Side-chain replacements in a minibinder against a Streptomyces acyl carrier protein

The starting design was a helical minibinder of 92 residues that sat against an acyl carrier protein from Streptomyces, mainly through its third and fifth helices. However plausible they seem, all structures and binding effects described here were computed, not measured.

Target sequence: MDAVHDHVIAVLTDKFEVPSDTIRPGVSLSELGLDSLAVTELLVTLQEHYGTSAPDDAVSGEATPDDVVALVHELRDGTRQSDGQGTPE

Starting design: PEFEAREALKELERASKFPYSPEELAKLFMKVFPVLEKLLREGVLDENMRRLANKYLEIKRSGEYIRYAKSKGKKLFIRVAMQVARKAIAAQ

Predicted structure:
């Protein structure tokens, strides 16, 4: 069970009104109908929920929802290191 | 300035809840663009809000905001502006 995956799907279906039956492996965000503003807002929505930050080019419209899930997992690992915790020694 | 961000936010919140004509929305968006430009210049936005504001302003330069005023994408356009304004106000 992957709560990040479930959350990404929920954001796509609820906030961006993507029909759930169109979200399949290999389908890109642009194929789901998200333009560049929508992709940016999706990333910002997720980054603020999880307290993370990513570069502008971390995800494009060619990315899939699974790519977004993987990015969120990667950023959460980095968030532990950036939130004022000491640098690992 | 900051006061203009608060006034824009009030009207954006109303536009999110009540029907606005495409003409009313286009006028609102034109009022919002200079507010976002000022917020970017003042450096009060965090990185995420800067990304949103910059994408929003690309739409001004292309003229596409009129399309957003007439389409289901208007929810997205209103929502992004409110988010940036709220964050800027909270940073004060």

Binder K55, I59, L76, F77 and V80 gathered around target L37, while binder L52 lay against target T40, E41 and V44. Salt bridges joined binder R51, K75, R79 and K87 to target D56, E17, E41 and E48, respectively, and binder Y68 hydrogen-bonded to target D35. Each design below altered the current lead, the best binder up to that point.

The first replacement, Y56L, was predicted to boost binding. In helix 3, the tyrosine had only grazed target L37, whereas leucine packed against it, probably a better hydrophobic fit. Binder Y68 also gained contact with that residue, and binder K55 a hydrogen bond to target S36. This design became the current lead.

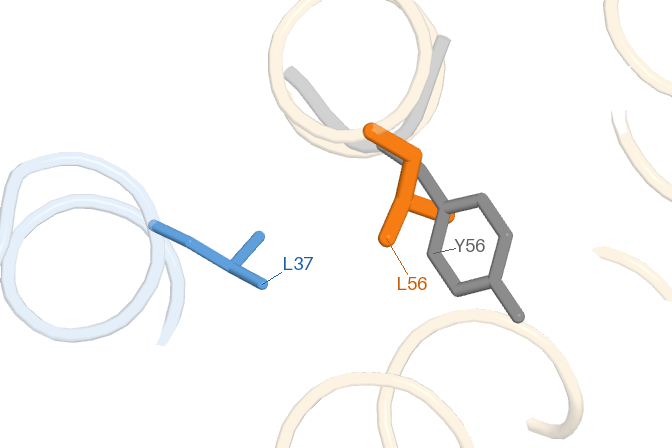
Y56L beside target L37, with the old side chain gray, the new one orange and the target residue blue. These views use one predicted model apiece and draw its polar contacts as dashes; the description keeps to bonds found in a majority of the models.

R51K, in helix 3, scored level with the current lead and was not kept. Lysine preserved arginine's salt bridge to target D56 and its hydrogen bond to the backbone of target A54, so either cation seemed to serve.

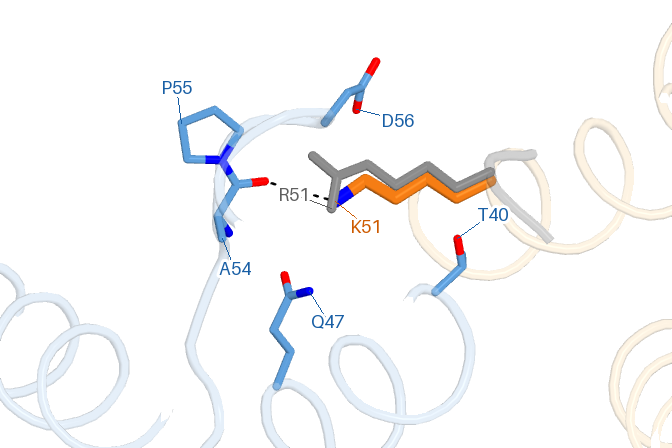
R51K with target T40, Q47, A54, P55 and D56.

Together, I59Y and K87L came out far behind in the prediction. The tyrosine in helix 3 kept contact with target L37 and hydrogen-bonded to its backbone, while the leucine in helix 5 gave up the salt bridge to target E48. This design alone could not apportion the loss.

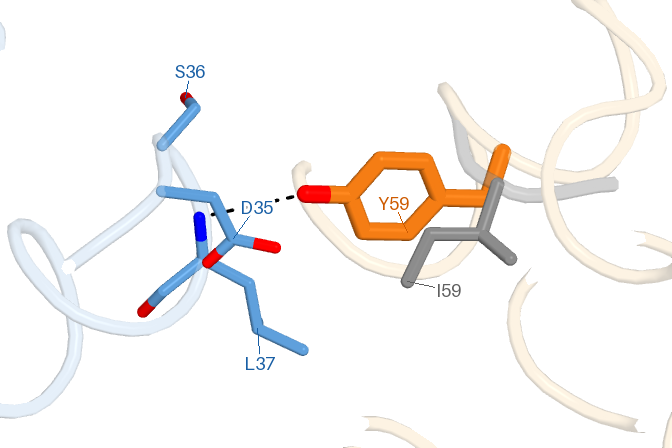
I59Y with target D35, S36 and L37.

R79N, in helix 5, left predicted binding essentially unchanged. Asparagine lost the salt bridge to target E41 and the contact with target K15, while binder L76 gained packing against target F16, perhaps in compensation. Arginine was retained.

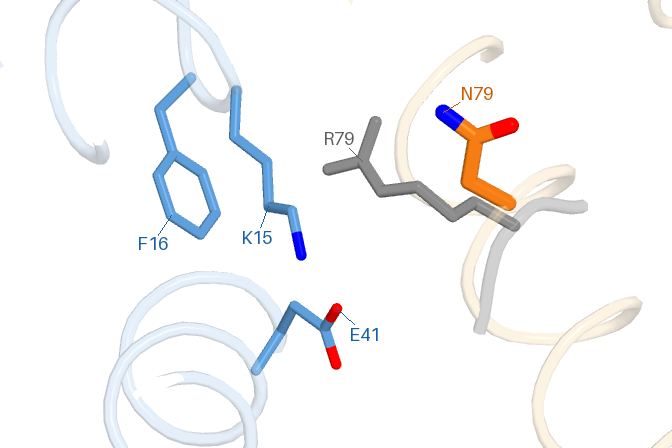
R79N with target K15, F16 and E41.

The R79K design also scored about even with the current lead. Despite its positive charge, lysine did not bridge to target E41 and merely brushed target K15. Binder L76 again reached target F16.

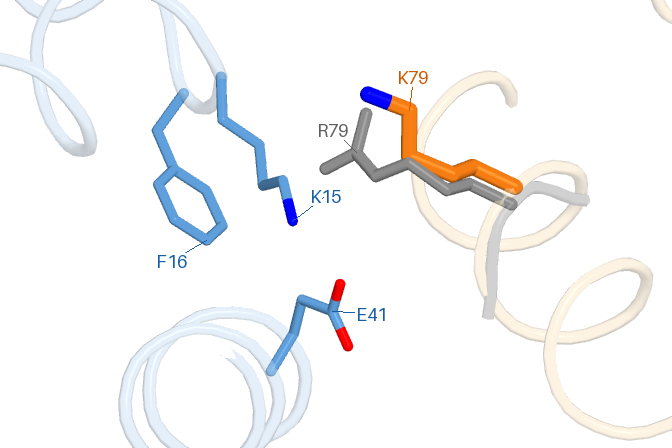
R79K near target K15, F16 and E41.

K55Y was expected to reduce affinity. The helix 3 lysine had hydrogen-bonded to target S36 and lain along target S36, L37 and T40. Tyrosine lost both the bond and the L37 contact, suggesting that a rigid ring followed this surface less well than a flexible chain.

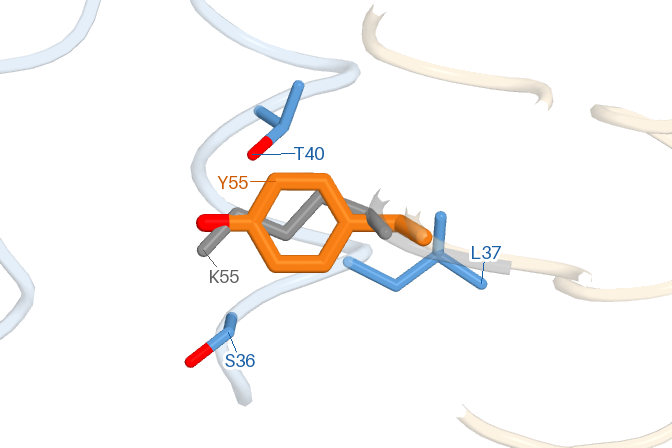
K55Y with target S36, L37 and T40.

On its own, I59Y scored below the current lead. Tyrosine still touched target L37 and added a hydrogen bond to target D35, but binder Y68 lost its packing against target L37, possibly through crowding. The drop was smaller than for the earlier pair, which suggested that K87L had added to that loss.

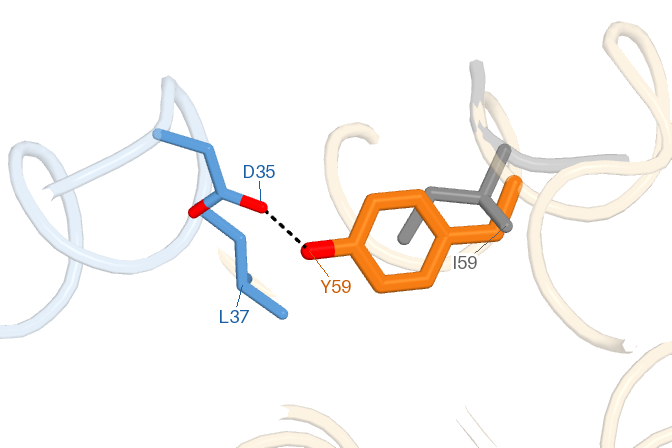
I59Y beside target D35 and L37.

Reversing a charge with R79E made no appreciable difference to the prediction. Glutamate held no stable contact with the target, and binder L76 once more met target F16. The salt bridge to target E41 appeared dispensable, though the current lead stood.

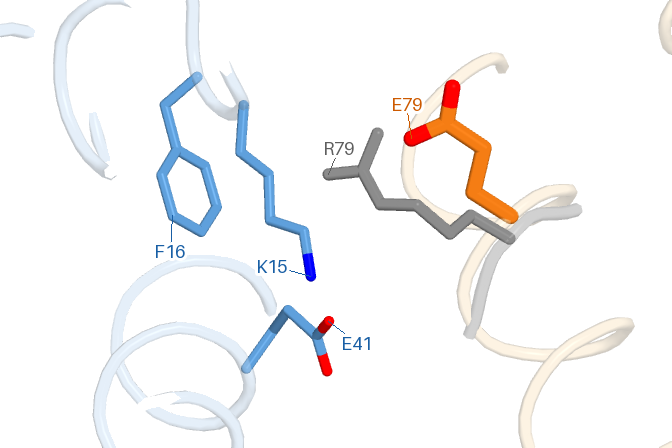
R79E with target K15, F16 and E41.

Y68V, in helix 4, was predicted to destabilize the complex. Tyrosine had supplied both a hydrogen bond to target D35 and packing against target L37. Valine, lacking a hydroxyl and presumably too short to reach, supplied neither.

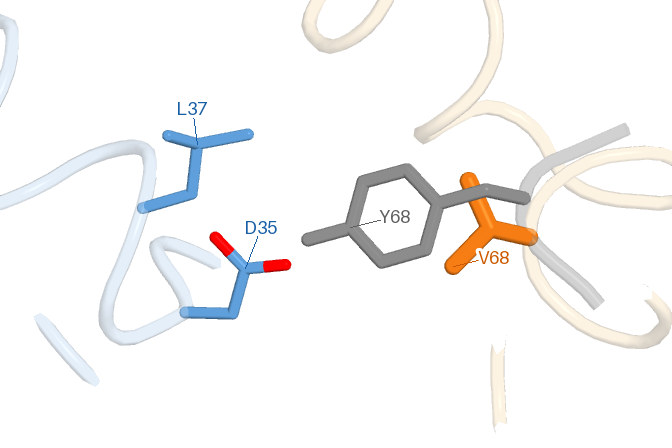
Y68V with target D35 and L37.

R51L came out even in the prediction and was not carried forward. Leucine gave up arginine's polar bonds to target A54 and D56 but packed against target V44 and D56, and binder N48 gained a hydrogen bond to target Q47. The gains and losses seemed to cancel.

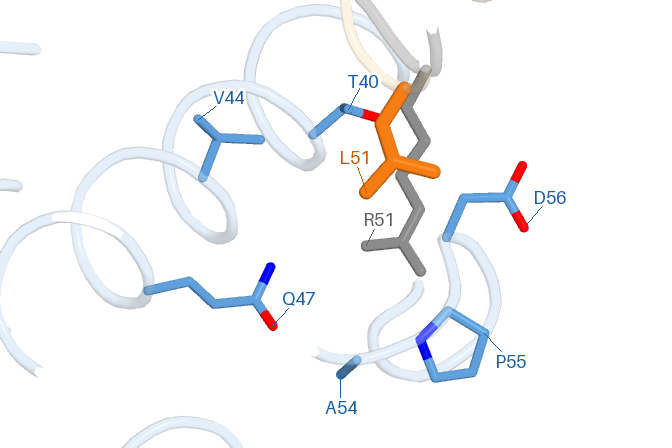
R51L with target residues including V44, Q47, A54 and D56.

Shortening a helix 3 side chain with L52V was predicted to diminish binding. Leucine had spanned target T40, E41 and V44, but valine reached only V44. Binder K55 also lost its hydrogen bond to target S36, and one gained between binder E47 and target S53 apparently did not make up the difference.

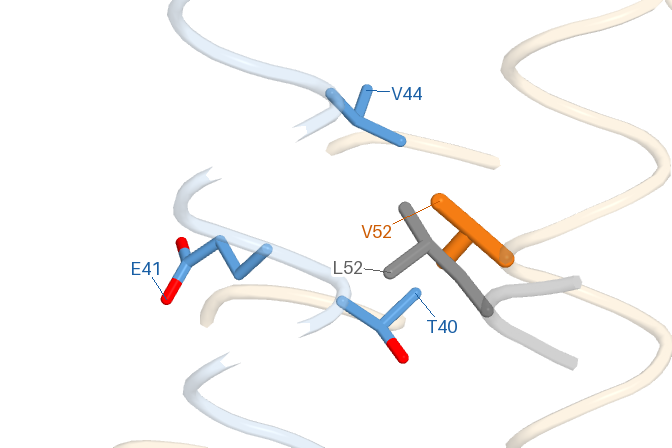
L52V with target T40, E41 and V44.

R79H was expected to leave affinity about the same, and the current lead stayed. Histidine exchanged the salt bridge to target E41 for a hydrogen bond, and binder L76 picked up target F16, as with the other residues tried here.

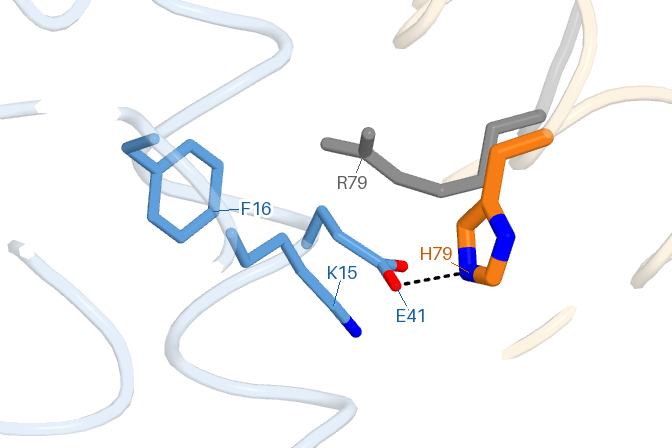
R79H near target K15, F16 and E41.

Q83F, in helix 5, scored on a par with the current lead and was set aside. Glutamine had only skimmed target E41, V44 and E48, and phenylalanine likewise skimmed the last two, apparently burying little extra surface.

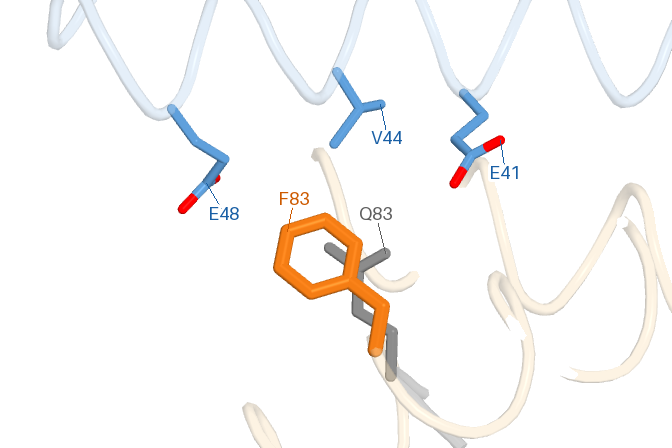
Q83F with target E41, V44 and E48.

The combination of R51M and Q83W was predicted to stabilize the complex. Methionine traded arginine's polar bonds for packing against target V44 and D56, and binder N48 gained a hydrogen bond to target Q47. Tryptophan lay across target E41, V44, T45 and E48, a helical surface that glutamine had scarcely reached. Since R51L had made similar contacts without benefit, the broad indole ring was a plausible source of the gain, but neither replacement was tested alone. Both entered the current lead.

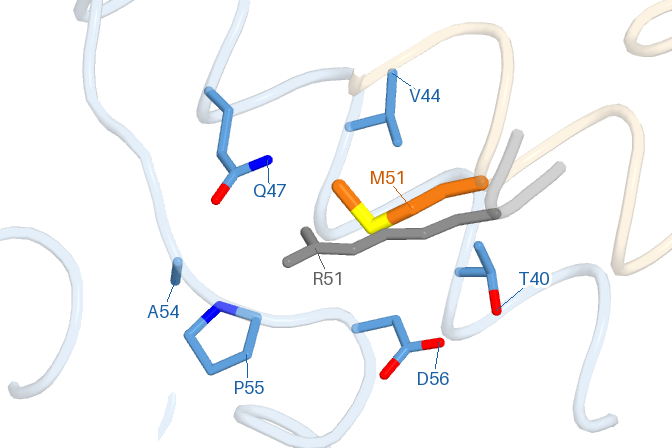
R51M with target residues including V44, Q47, A54 and D56.

L52T scored far below the new lead. No reliable bound arrangement emerged, so its contacts could not be read. A short, polar side chain was probably a poor substitute for leucine against target T40, E41 and V44.

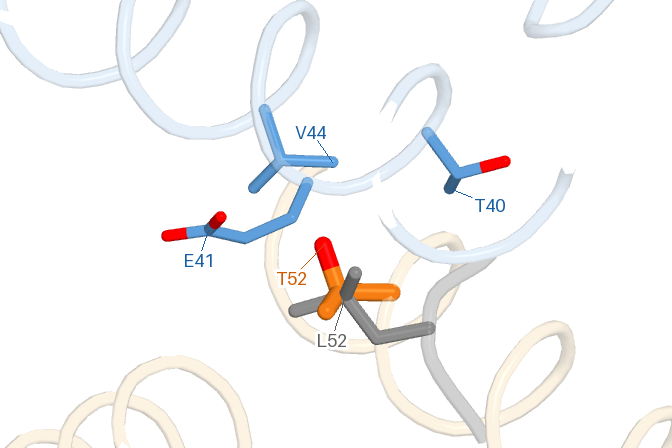
L52T with target T40, E41 and V44.

Pairing L52I with R79Y was expected to reduce affinity sharply, and the binder could not be placed with confidence. The earlier tolerance at binder position 79 cast suspicion on isoleucine, which branches closer to the backbone than leucine, although an effect of the bulky tyrosine could not be excluded.

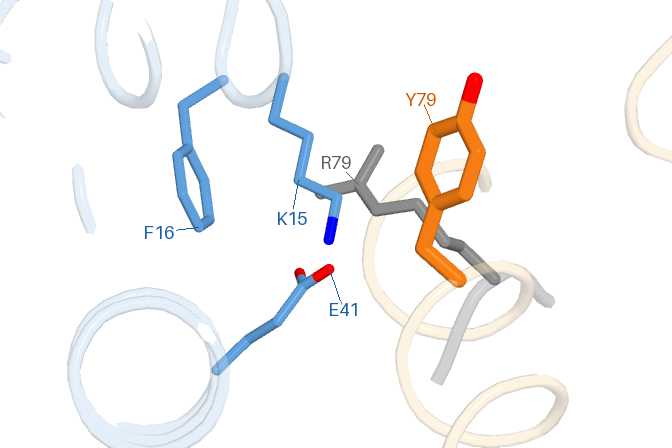
R79Y with target K15, F16 and E41.

P1S, in the binder's N-terminal loop, came out ahead in the prediction and joined the current lead. Neither proline nor serine made lasting contact with the target, so the contacts did not explain the gain.

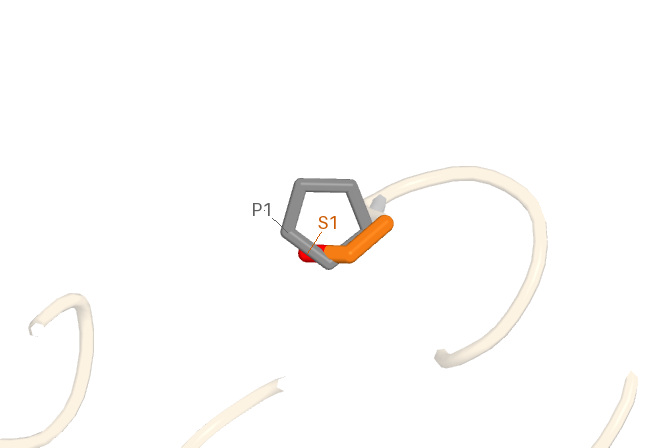
P1S, with the old binder laid onto the new pose and no target residue near enough to draw.

L52H was predicted to diminish binding greatly, and left the binder's placement uncertain. A polar, flat imidazole presumably suited the site against target T40, E41 and V44 much less well than leucine's aliphatic chain.

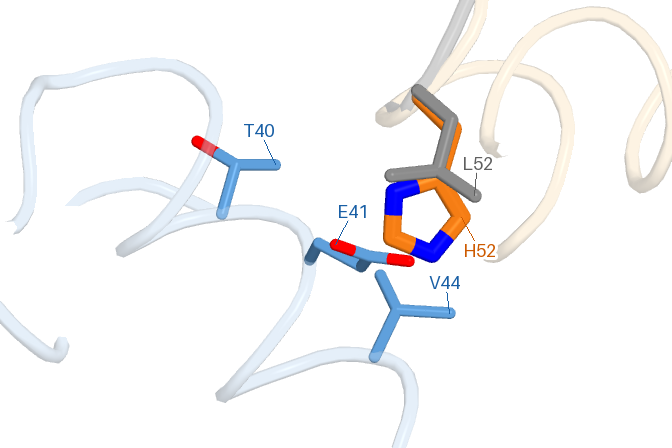
L52H laid onto the earlier design's pose, with target T40, E41 and V44.

K55H came out behind in the prediction. Histidine hydrogen-bonded to target T40 and D56 but abandoned target S36 and L37, and binder I59 also lost its hold on target L37. As with tyrosine at this position, poorer coverage of S36 and L37 on the target was the likely cost.

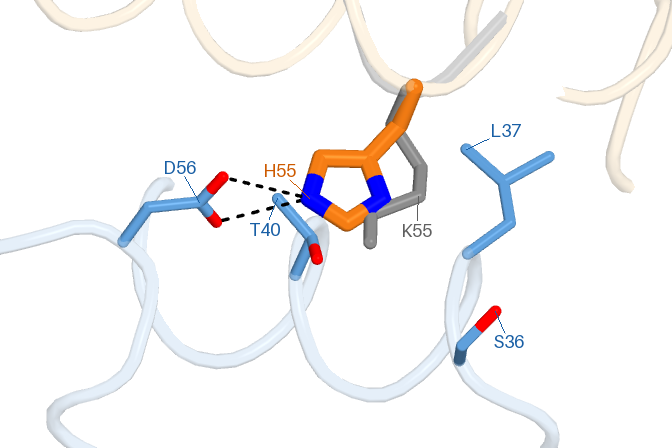
K55H with target S36, L37, T40 and D56.

The best design overall carried P1S, R51M, Y56L and Q83W. It scored far above the starting design, and its interface was predicted with confidence.

Final design: SEFEAREALKELERASKFPYSPEELAKLFMKVFPVLEKLLREGVLDENMRMLANKLLEIKRSGEYIRYAKSKGKKLFIRVAMWVARKAIAAQ

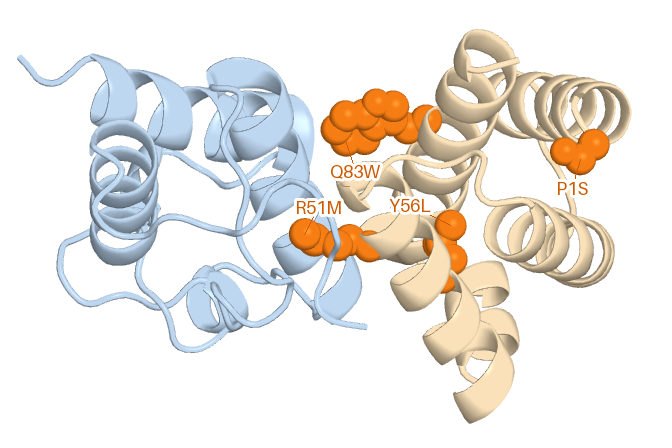
The final complex, with the target pale blue, the binder pale orange and side chains differing from the start as orange spheres.

Taken together, the predictions favored a binder that enclosed target L37 and covered the helical face from target T40 to E48. Around target L37, they favored aliphatic side chains, binder L56 and I59, over tyrosine, alongside the unvaried binder L76 and V80. They also favored two residues that combined packing there with a hydrogen bond: the flexible binder K55, bonded to target S36, and the aromatic binder Y68, bonded to target D35. On the helical face, binder position 52 called for leucine, and tryptophan at 83 with methionine at 51 extended the packing around target V44.

Charge pairs mattered unevenly. The salt bridges from binder positions 51 and 79 could be lost at no evident predicted cost, whereas that from binder K87 to target E48 seemed worth keeping, and that from binder K75 to target E17 went untested. In the binder, the predictions argued against shorter or polar residues at 52, rings at 55, tyrosine at 59 and a small side chain at 68, even when the replacement brought a new hydrogen bond.